Nanobody design review: a DUF424 protein

The target is a DUF424 domain-containing protein from Sulfolobaceae, possibly a single domain of it. Its site consists mostly of strands rich in aromatic and aliphatic side chains, along with part of a helix and a few loop residues.

Target sequence: MKVSLNIIRREGYVFVNICEPELIGKTFKEGEVNLVINKEFYEGQEVSLDYAFSLLDEANVVSIVGNKIIEEAVKRGFLKEEGVISIQGVKFAQIYNM

Starting nanobody: EVQLVESGGGLVKPGGSLRLSCAASGFTFSDYIMAWFRQAPGKEREFVSAINHGGGTKYADSVKGRFTISRDNAKNSLYLQMNSLRAEDTAVYYCAAIELDYGGKITFYWGQGTLVTVSS

Backbone model:
């Protein structure tokens, strides 16, 4: 599958944002939680899922949006299910390599 | 408003130790990644160390084994224990708080800095 990969470097930190491309620009709300999938942070190069996952260890923080991406990340052991939130059926998680 | 105030800087001889503190206010301290950066004269600001919400830590290679970052969430305070100090550690040290929202927005908040001078 293809995913959107955006790599943001600020102050020596590397942030890797990974999103299913069809979700970019959408907002999901549940209670007081707003998941705004901002184009500035999530739109990037479309790459294979395997390539995006090869970068997880190089990032300081990874943000992941999308049910297919997160299900595979949990399956491969990059994420624990307890760290995943769901907002209107859309899964979001963050990985902190610190 | 987010406020970060560093203290504990000073003059120390090579091989010596200092402990830096950062007092934080204006945000829920336990929710933030906290970090130390430094800037030597004529150089770009560089990463020193960070500690996440769960206590996971990261260090620049140049300080590993000599510096220890810690946080006290009850006191809204961040610390940097600096041992075996070297002349190249001379810099203004900055406390930083890093906000990440659900949308992936990244915001850095900075203190004003505290000067550390390592000199004979």
């Amino acid at each position: 599958m293809k995913v959107s990969l955006n790599i943001i470097r600020r102050e020596g930190y590397v942030f890797v944002n990974i999103c299913e491309p069809e979700l970019i620009g959408k907002t999901f709300k549940e209670g007081e939680v707003n998941l705004v999938i901002n184009k500035e942070f999530y739109e990037g190069q479309e790459v294979s899922l395997d390539y995006a996952f090869s970068l997880l260890d190089e990032a300081n923080v990874v943000s992941i949006v999308g049910n297919k991406i997160i299900e595979e990340a949990v399956k491969r052991g990059f994420l624990k299910e307890e760290g995943v939130i769901s907002i209107q059926g859309v899964k979001f998680a963050q990985i902190y390599n610190m | 408003e987010v406020q970060l105030v560093e203290s504990g800087g000073g003059l120390v001889k090579p091989g010596g130790s200092l402990r830096l503190s950062c007092a934080a206010s204006g945000f829920t301290f336990s929710d933030y990644i906290m970090a130390w950066f430094r800037q030597a004269p004529g150089k770009e600001r560089e990463f020193v160390s960070a500690i996440n919400h769960g206590g996971g830590t990261k260090y620049a290679d140049s300080v590993k084994g000599r510096f220890t970052i810690s946080r006290d969430n009850a006191k809204n305070s961040l610390y940097l224990q600096m041992n075996s100090l070297r002349a190249e550690d001379t810099a203004v040290y900055y406390c930083a708080a890093i906000e990440l929202d659900y949308g992936g927005k990244i915001t850095f908040y900075w203190g004003q800095g505290t000067l550390v001078t390592v000199s004979s």

Numbering runs sequentially along each chain. The binder's CDR3 spans target Y13, F15, F41 and F92, its CDR1 and CDR2 meet target Y96 and M98, and its framework R45 forms a salt bridge with target E11. All structures and binding outcomes here are computed, and none is measured. Each design mutates the running best, initially the starting nanobody, and only a predicted gain is carried forward.

1. K105→E reverses the charge of a CDR3 residue resting against target F41. Predicted affinity is essentially unchanged, and K105 stays. Glutamate also meets F41, suggesting that this contact uses the carbon stem both side chains share.

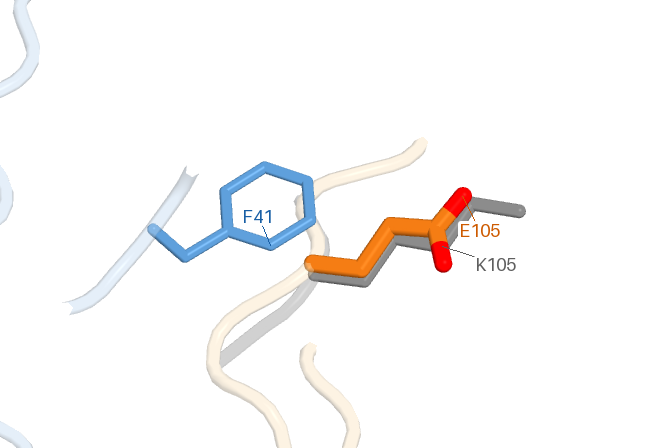
K105→E beside target F41, with the old side chain gray, the new one orange and the target blue. Dashes in these pictures mark polar contacts in a single prediction; the text goes by what most predictions agree on, which may be fewer bonds.

2. N52→K changes a CDR2 residue grazing target Y96 and M98, and Y102→M replaces a CDR3 ring lying against target V33, I85 and F92. The calculation disfavors the pair. The binder cannot be placed reliably, so contacts do not reveal which mutation is responsible.

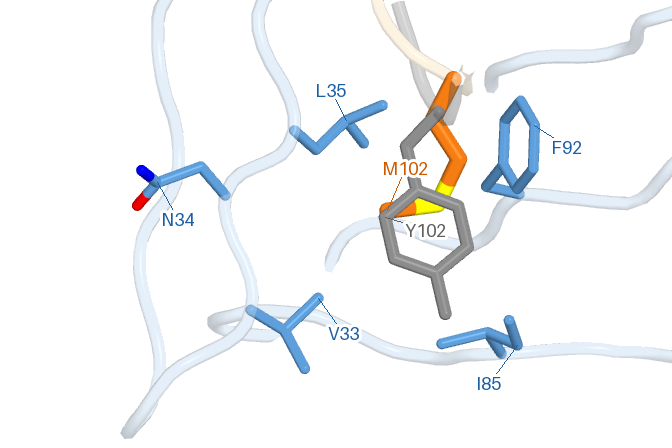
Y102→M with target V33, I85 and F92.

3. G104→L and F108→I alter CDR3, where the glycine skims target N17, F41 and Y42 and the phenylalanine covers target R10, E11 and F15. Predicted affinity falls. The resulting geometry is uncertain, but leucine may crowd the loop, or isoleucine may lack the ring's reach.

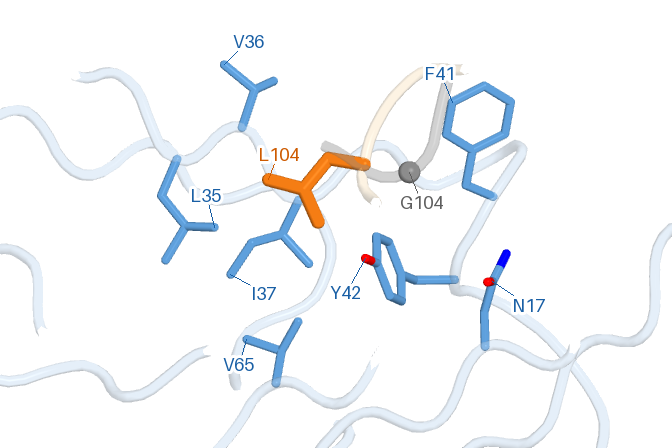
G104→L near target N17, F41 and Y42.

4. G103→N adds an amide side chain where CDR3 brushes target V36, N38, F41 and Y42. The result is a predicted loss. No dependable complex emerges; this version of the loop may need glycine's flexibility.

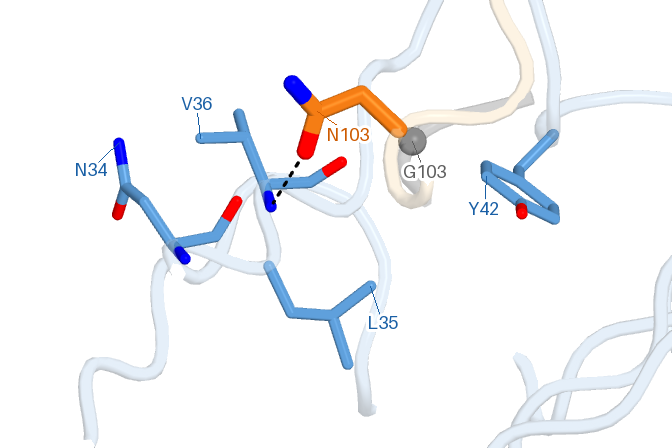
G103→N near target V36 and Y42.

5. A50→M and K58→Y modify CDR2. The alanine lightly meets target Y13 and M98, and the lysine leans on M98. Predicted affinity is lower. Added bulk is a possible cause, though the binder's placement is too uncertain to show it.

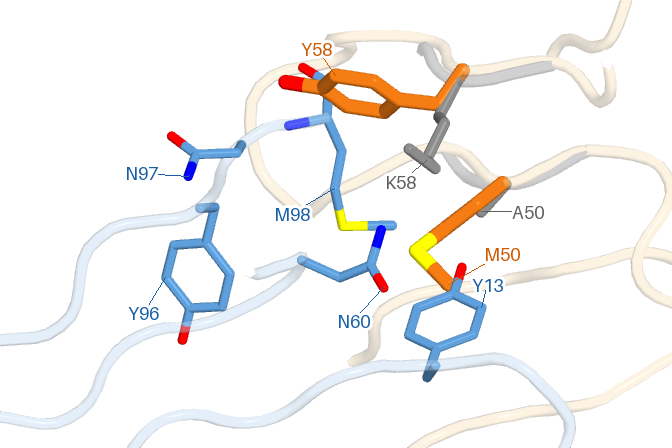
A50→M and K58→Y overlaid on the earlier pose, with target Y13, Y96 and M98.

6. K105→Y changes the neighbor of target F41. I106→G strips the side chain from a CDR3 residue that contacts target I8 and F15 and makes a backbone hydrogen bond to target R10. The design is disfavored. Its interface is unresolved, but glycine plausibly gives up hydrophobic contact and loosens the loop.

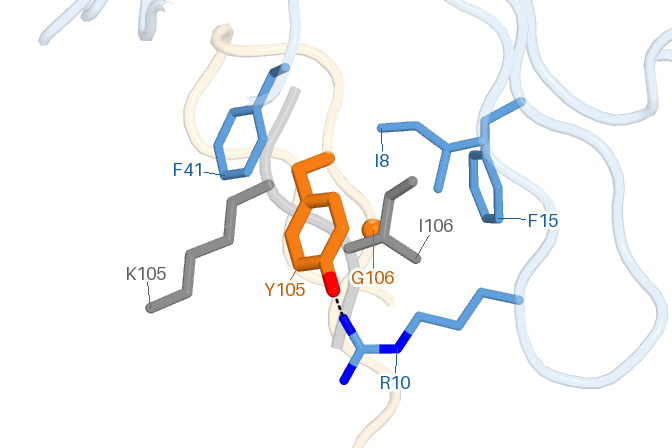
K105→Y and I106→G with target I8, R10, F15 and F41.

7. I106→P puts a rigid ring in that same position beside target I8, R10 and F15. Predicted affinity rises, and this becomes the running best. Proline keeps the contacts and hydrogen bond and adds packing against R10, while binder G104 gains a backbone hydrogen bond to target N17. Its restricted backbone probably holds CDR3 in a shape suited to the site.

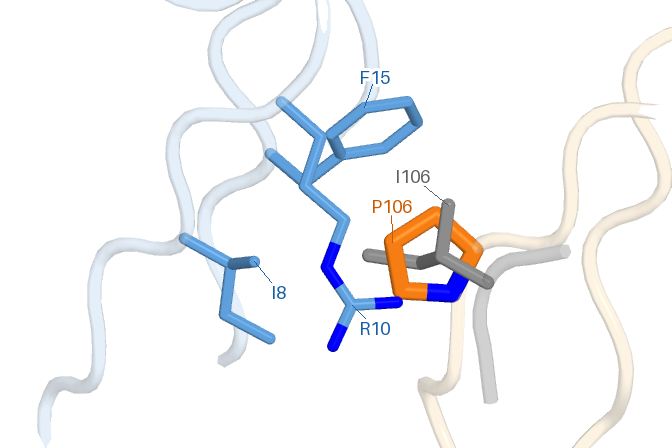
I106→P with target I8, R10 and F15.

8. N52→R lengthens a CDR2 residue in faint contact with target M98. The calculation disfavors it and yields no clear binding geometry. Together with the lysine in design 2, this suggests that long, positive side chains suit this nonpolar spot poorly.

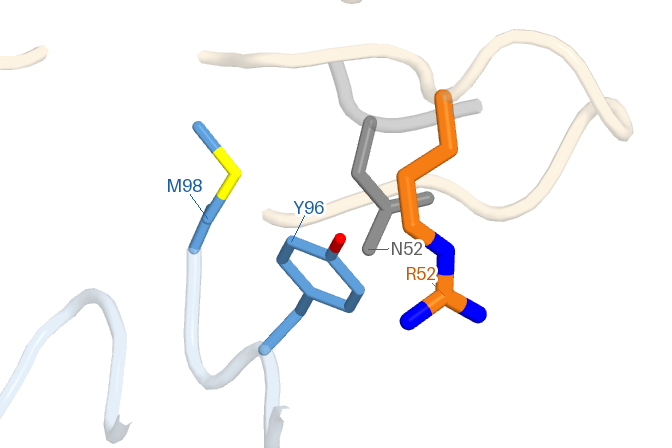
N52→R beside target Y96 and M98.

9. I33→T shrinks a CDR1 residue touching target Y96 and M98, while G103→N again replaces the glycine skimming target V36, N38, F41 and Y42. The predicted gain is large, and both are carried forward. Binder T33 keeps Y96, N103 settles against target V36, and L100 gains target V62, S63 and a backbone hydrogen bond to Q94. Binder H53 loosens from Y96, and P106 loses its hydrogen bond to R10. Since G103→N alone is disfavored in design 4, its effect apparently depends on T33, P106 or both.

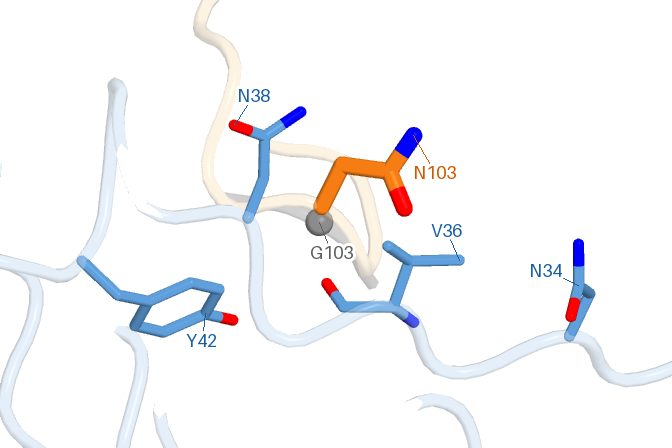
G103→N with target V36, N38 and Y42.

10. K58→W replaces the CDR2 lysine against target M98, and N103→G removes the side chain against target V36. Predicted affinity falls sharply. With no trustworthy model of the complex, lost V36 contact and tryptophan's bulk both remain possible causes.

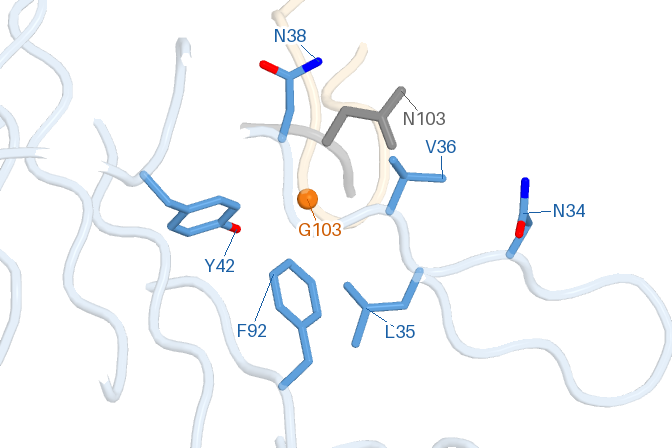
N103→G with target V36, N38 and Y42.

11. K105→E repeats the charge reversal beside target F41, now in the updated binder. The predicted loss is large. Glutamate keeps F41 and forms a salt bridge with target R10, but binder I98 loses target F15, and L100 trades target V62 and S63 for packing against Q94. The new bridge, absent in design 1, may pull CDR3 out of a better fit.

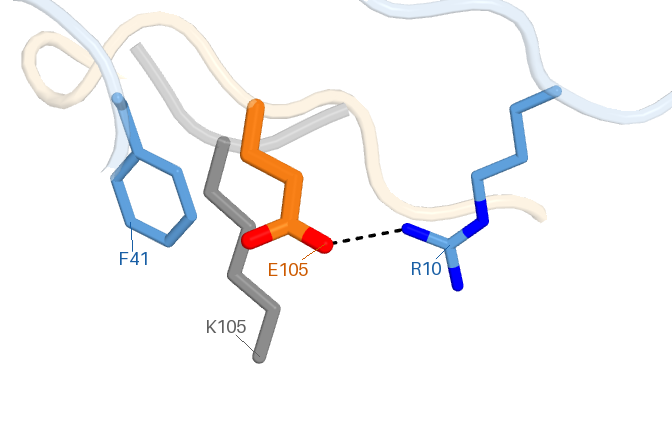
K105→E with target R10 and F41.

12. D101→H alters a CDR3 residue grazing target Y42, S63 and Q94, and P106→W replaces the proline against target I8, R10 and F15. The pair is strongly disfavored. The new contacts are unknown; losing proline's constraint is a plausible cause, though histidine may contribute.

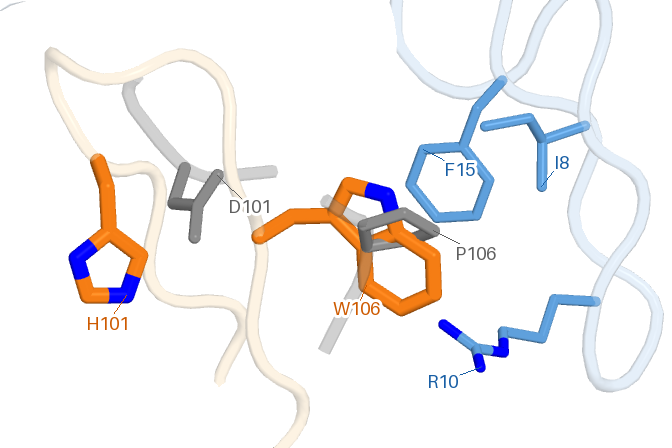
P106→W and D101→H with target I8, R10 and F15.

13. A50→T adds a branch where the alanine brushes target Y13 and M98, and N103→Y swaps the amide against target V36 for a ring. Predicted affinity is much lower. The binder has no reliable placement, and either larger side chain might crowd the interface.

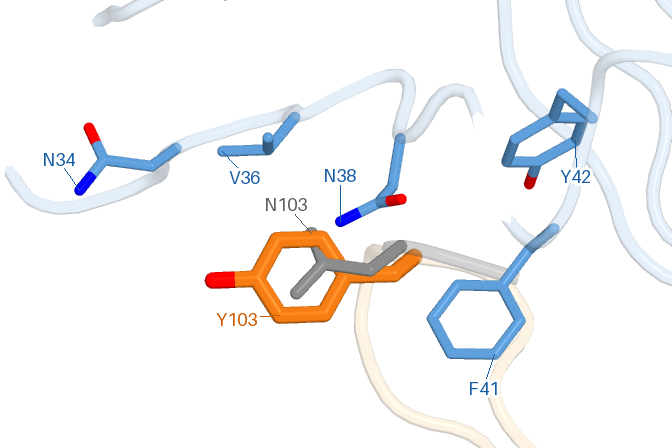
N103→Y with target V36, N38, F41 and Y42.

14. T33→V in CDR1 and H53→M in CDR2 change two neighbors of target Y96, the threonine in close contact and the histidine marginal. The calculation favors the pair, which joins the running best. Both new side chains lie against Y96. Nonpolar groups probably suit its ring better, although neither mutation is tested alone.

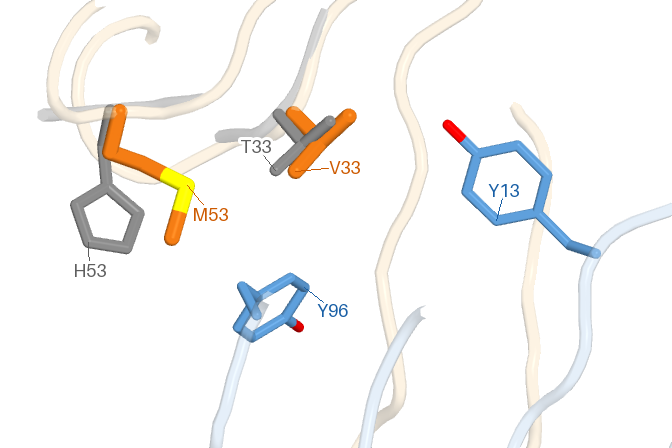
T33→V and H53→M with target Y13 and Y96.

15. Y102→V and G104→V introduce branched residues into CDR3. The tyrosine contacts target V33, L35, I85 and F92, and the two positions make backbone hydrogen bonds to target Y42 and N17, respectively. A large predicted loss follows. The pose is uncertain, but valine may resist the backbone shape those bonds need.

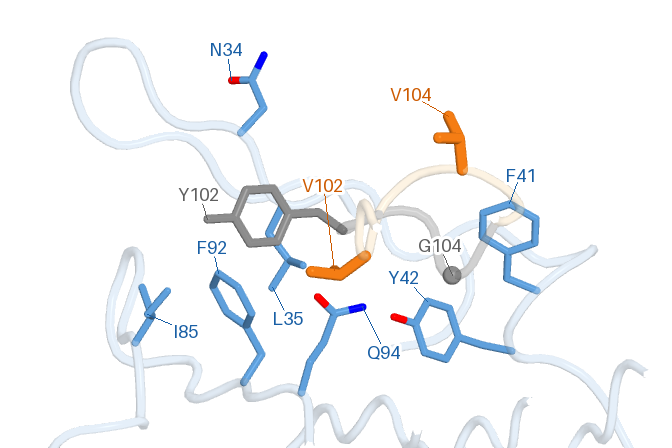
Y102→V and G104→V with target L35, Y42, I85 and F92.

16. Y102→L replaces only the ring against target V33, L35, I85 and F92. Predicted affinity holds about level, so Y102 stays. Leucine retains F92 and the backbone hydrogen bond to target Y42, while binder P106 gains target F41. The ring's wider contacts appear dispensable, or are offset by that addition.

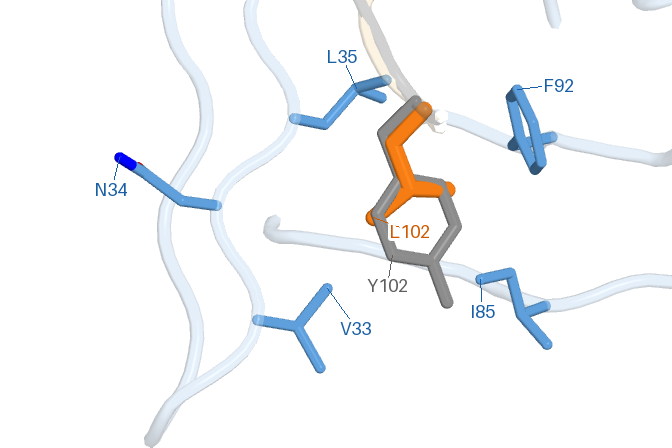
Y102→L with target V33, L35, I85 and F92.

17. M53→W enlarges the residue against target Y96. L100→F enlarges a CDR3 residue nestled among target F15, V61, V62 and S63, with backbone hydrogen bonds to target Q94 and Y96. Predicted affinity falls steeply. No convincing complex forms in the model, perhaps because one or both rings do not fit.

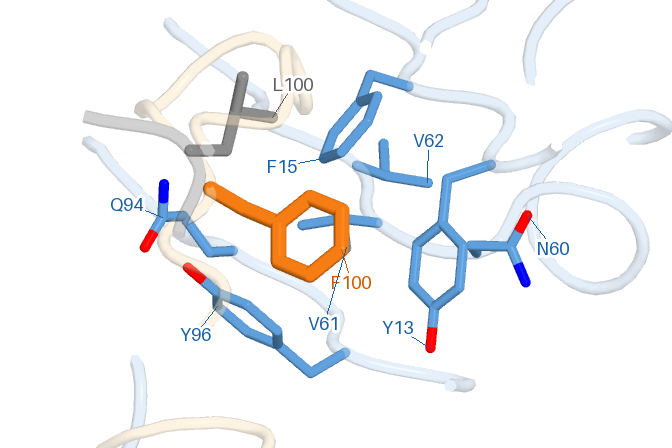
L100→F overlaid on the earlier pose, with target F15, V61, Q94 and Y96.

18. N52→G removes a side chain now resting against target M98, and N103→V replaces the amide against target V36. The calculation strongly disfavors this design. The new interface is unresolved, so lost M98 contact cannot be separated from a poor fit of valine.

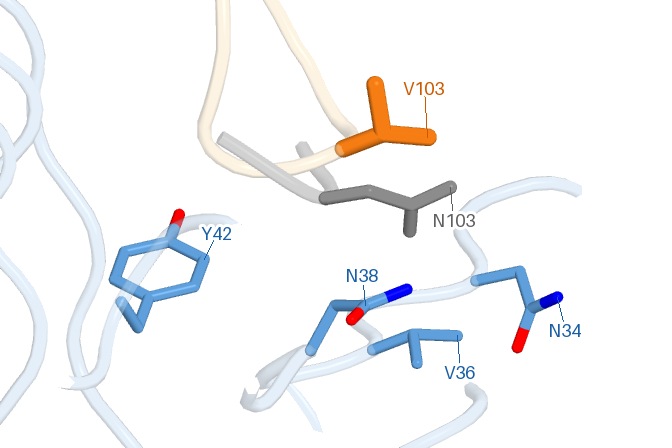
N103→V overlaid on the earlier pose, with target V36, N38 and Y42.

19. L100→F, amid target F15, V61, V62 and S63, is paired with K105→V beside target F41. Predicted affinity is far lower, and the binder's position is uncertain. Both designs containing F100 fare badly, suggesting limited room there, though each carries a second mutation.

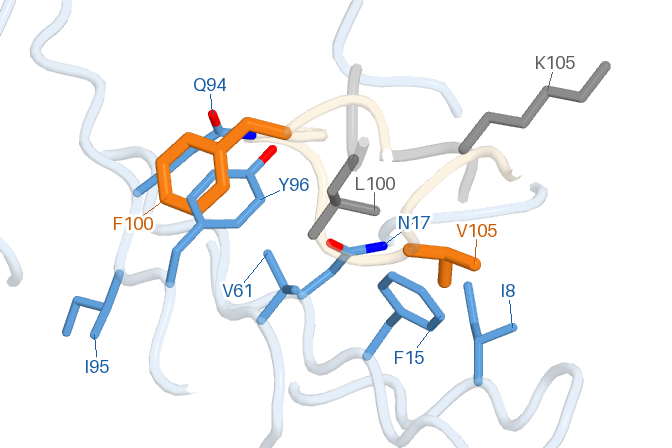
L100→F and K105→V overlaid on the earlier pose, with target F15, V61 and Q94.

The best design overall is design 14, with predicted affinity far higher than the start and a confidently modelled interface. It carries I33→V, H53→M, G103→N and I106→P.

Final nanobody: EVQLVESGGGLVKPGGSLRLSCAASGFTFSDYVMAWFRQAPGKEREFVSAINMGGGTKYADSVKGRFTISRDNAKNSLYLQMNSLRAEDTAVYYCAAIELDYNGKPTFYWGQGTLVTVSS

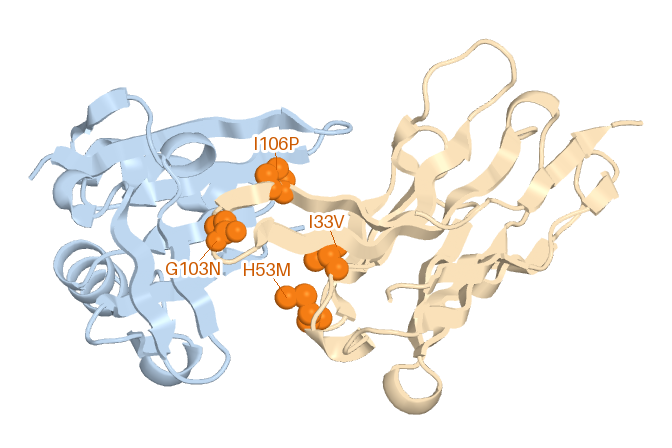
The final complex, with the target pale blue, the binder pale orange and side chains that differ from the start as orange spheres.

The predictions favor a binder whose CDR3 combines hydrophobic packing with backbone hydrogen bonds to target N17, Y42, Q94 and Y96. Proline at binder position 106 is the one individually isolated gain. Around it, the favored loop has leucine at 100 against target F15 and V61, glycine at 104, phenylalanine at 108, and tyrosine or leucine at 102 against target F92. Asparagine at 103 suits target V36 in the later designs, though not in the starting one.

Outside CDR3, the predictions favor moderate nonpolar side chains at binder positions 33 and 53 against target Y96, and retaining binder N52 beside target M98. Framework F37, R45 and W110 meet target E11, and framework F47 meets target Y13, but none is varied.

The calculation disfavors arginine at binder position 52 and, in the improved loop, glutamate at 105 despite its salt bridge. Extra bulk at 50, 58, 100 or 104 and replacement of N103 or P106 also look unfavorable, although that evidence comes only from paired mutations.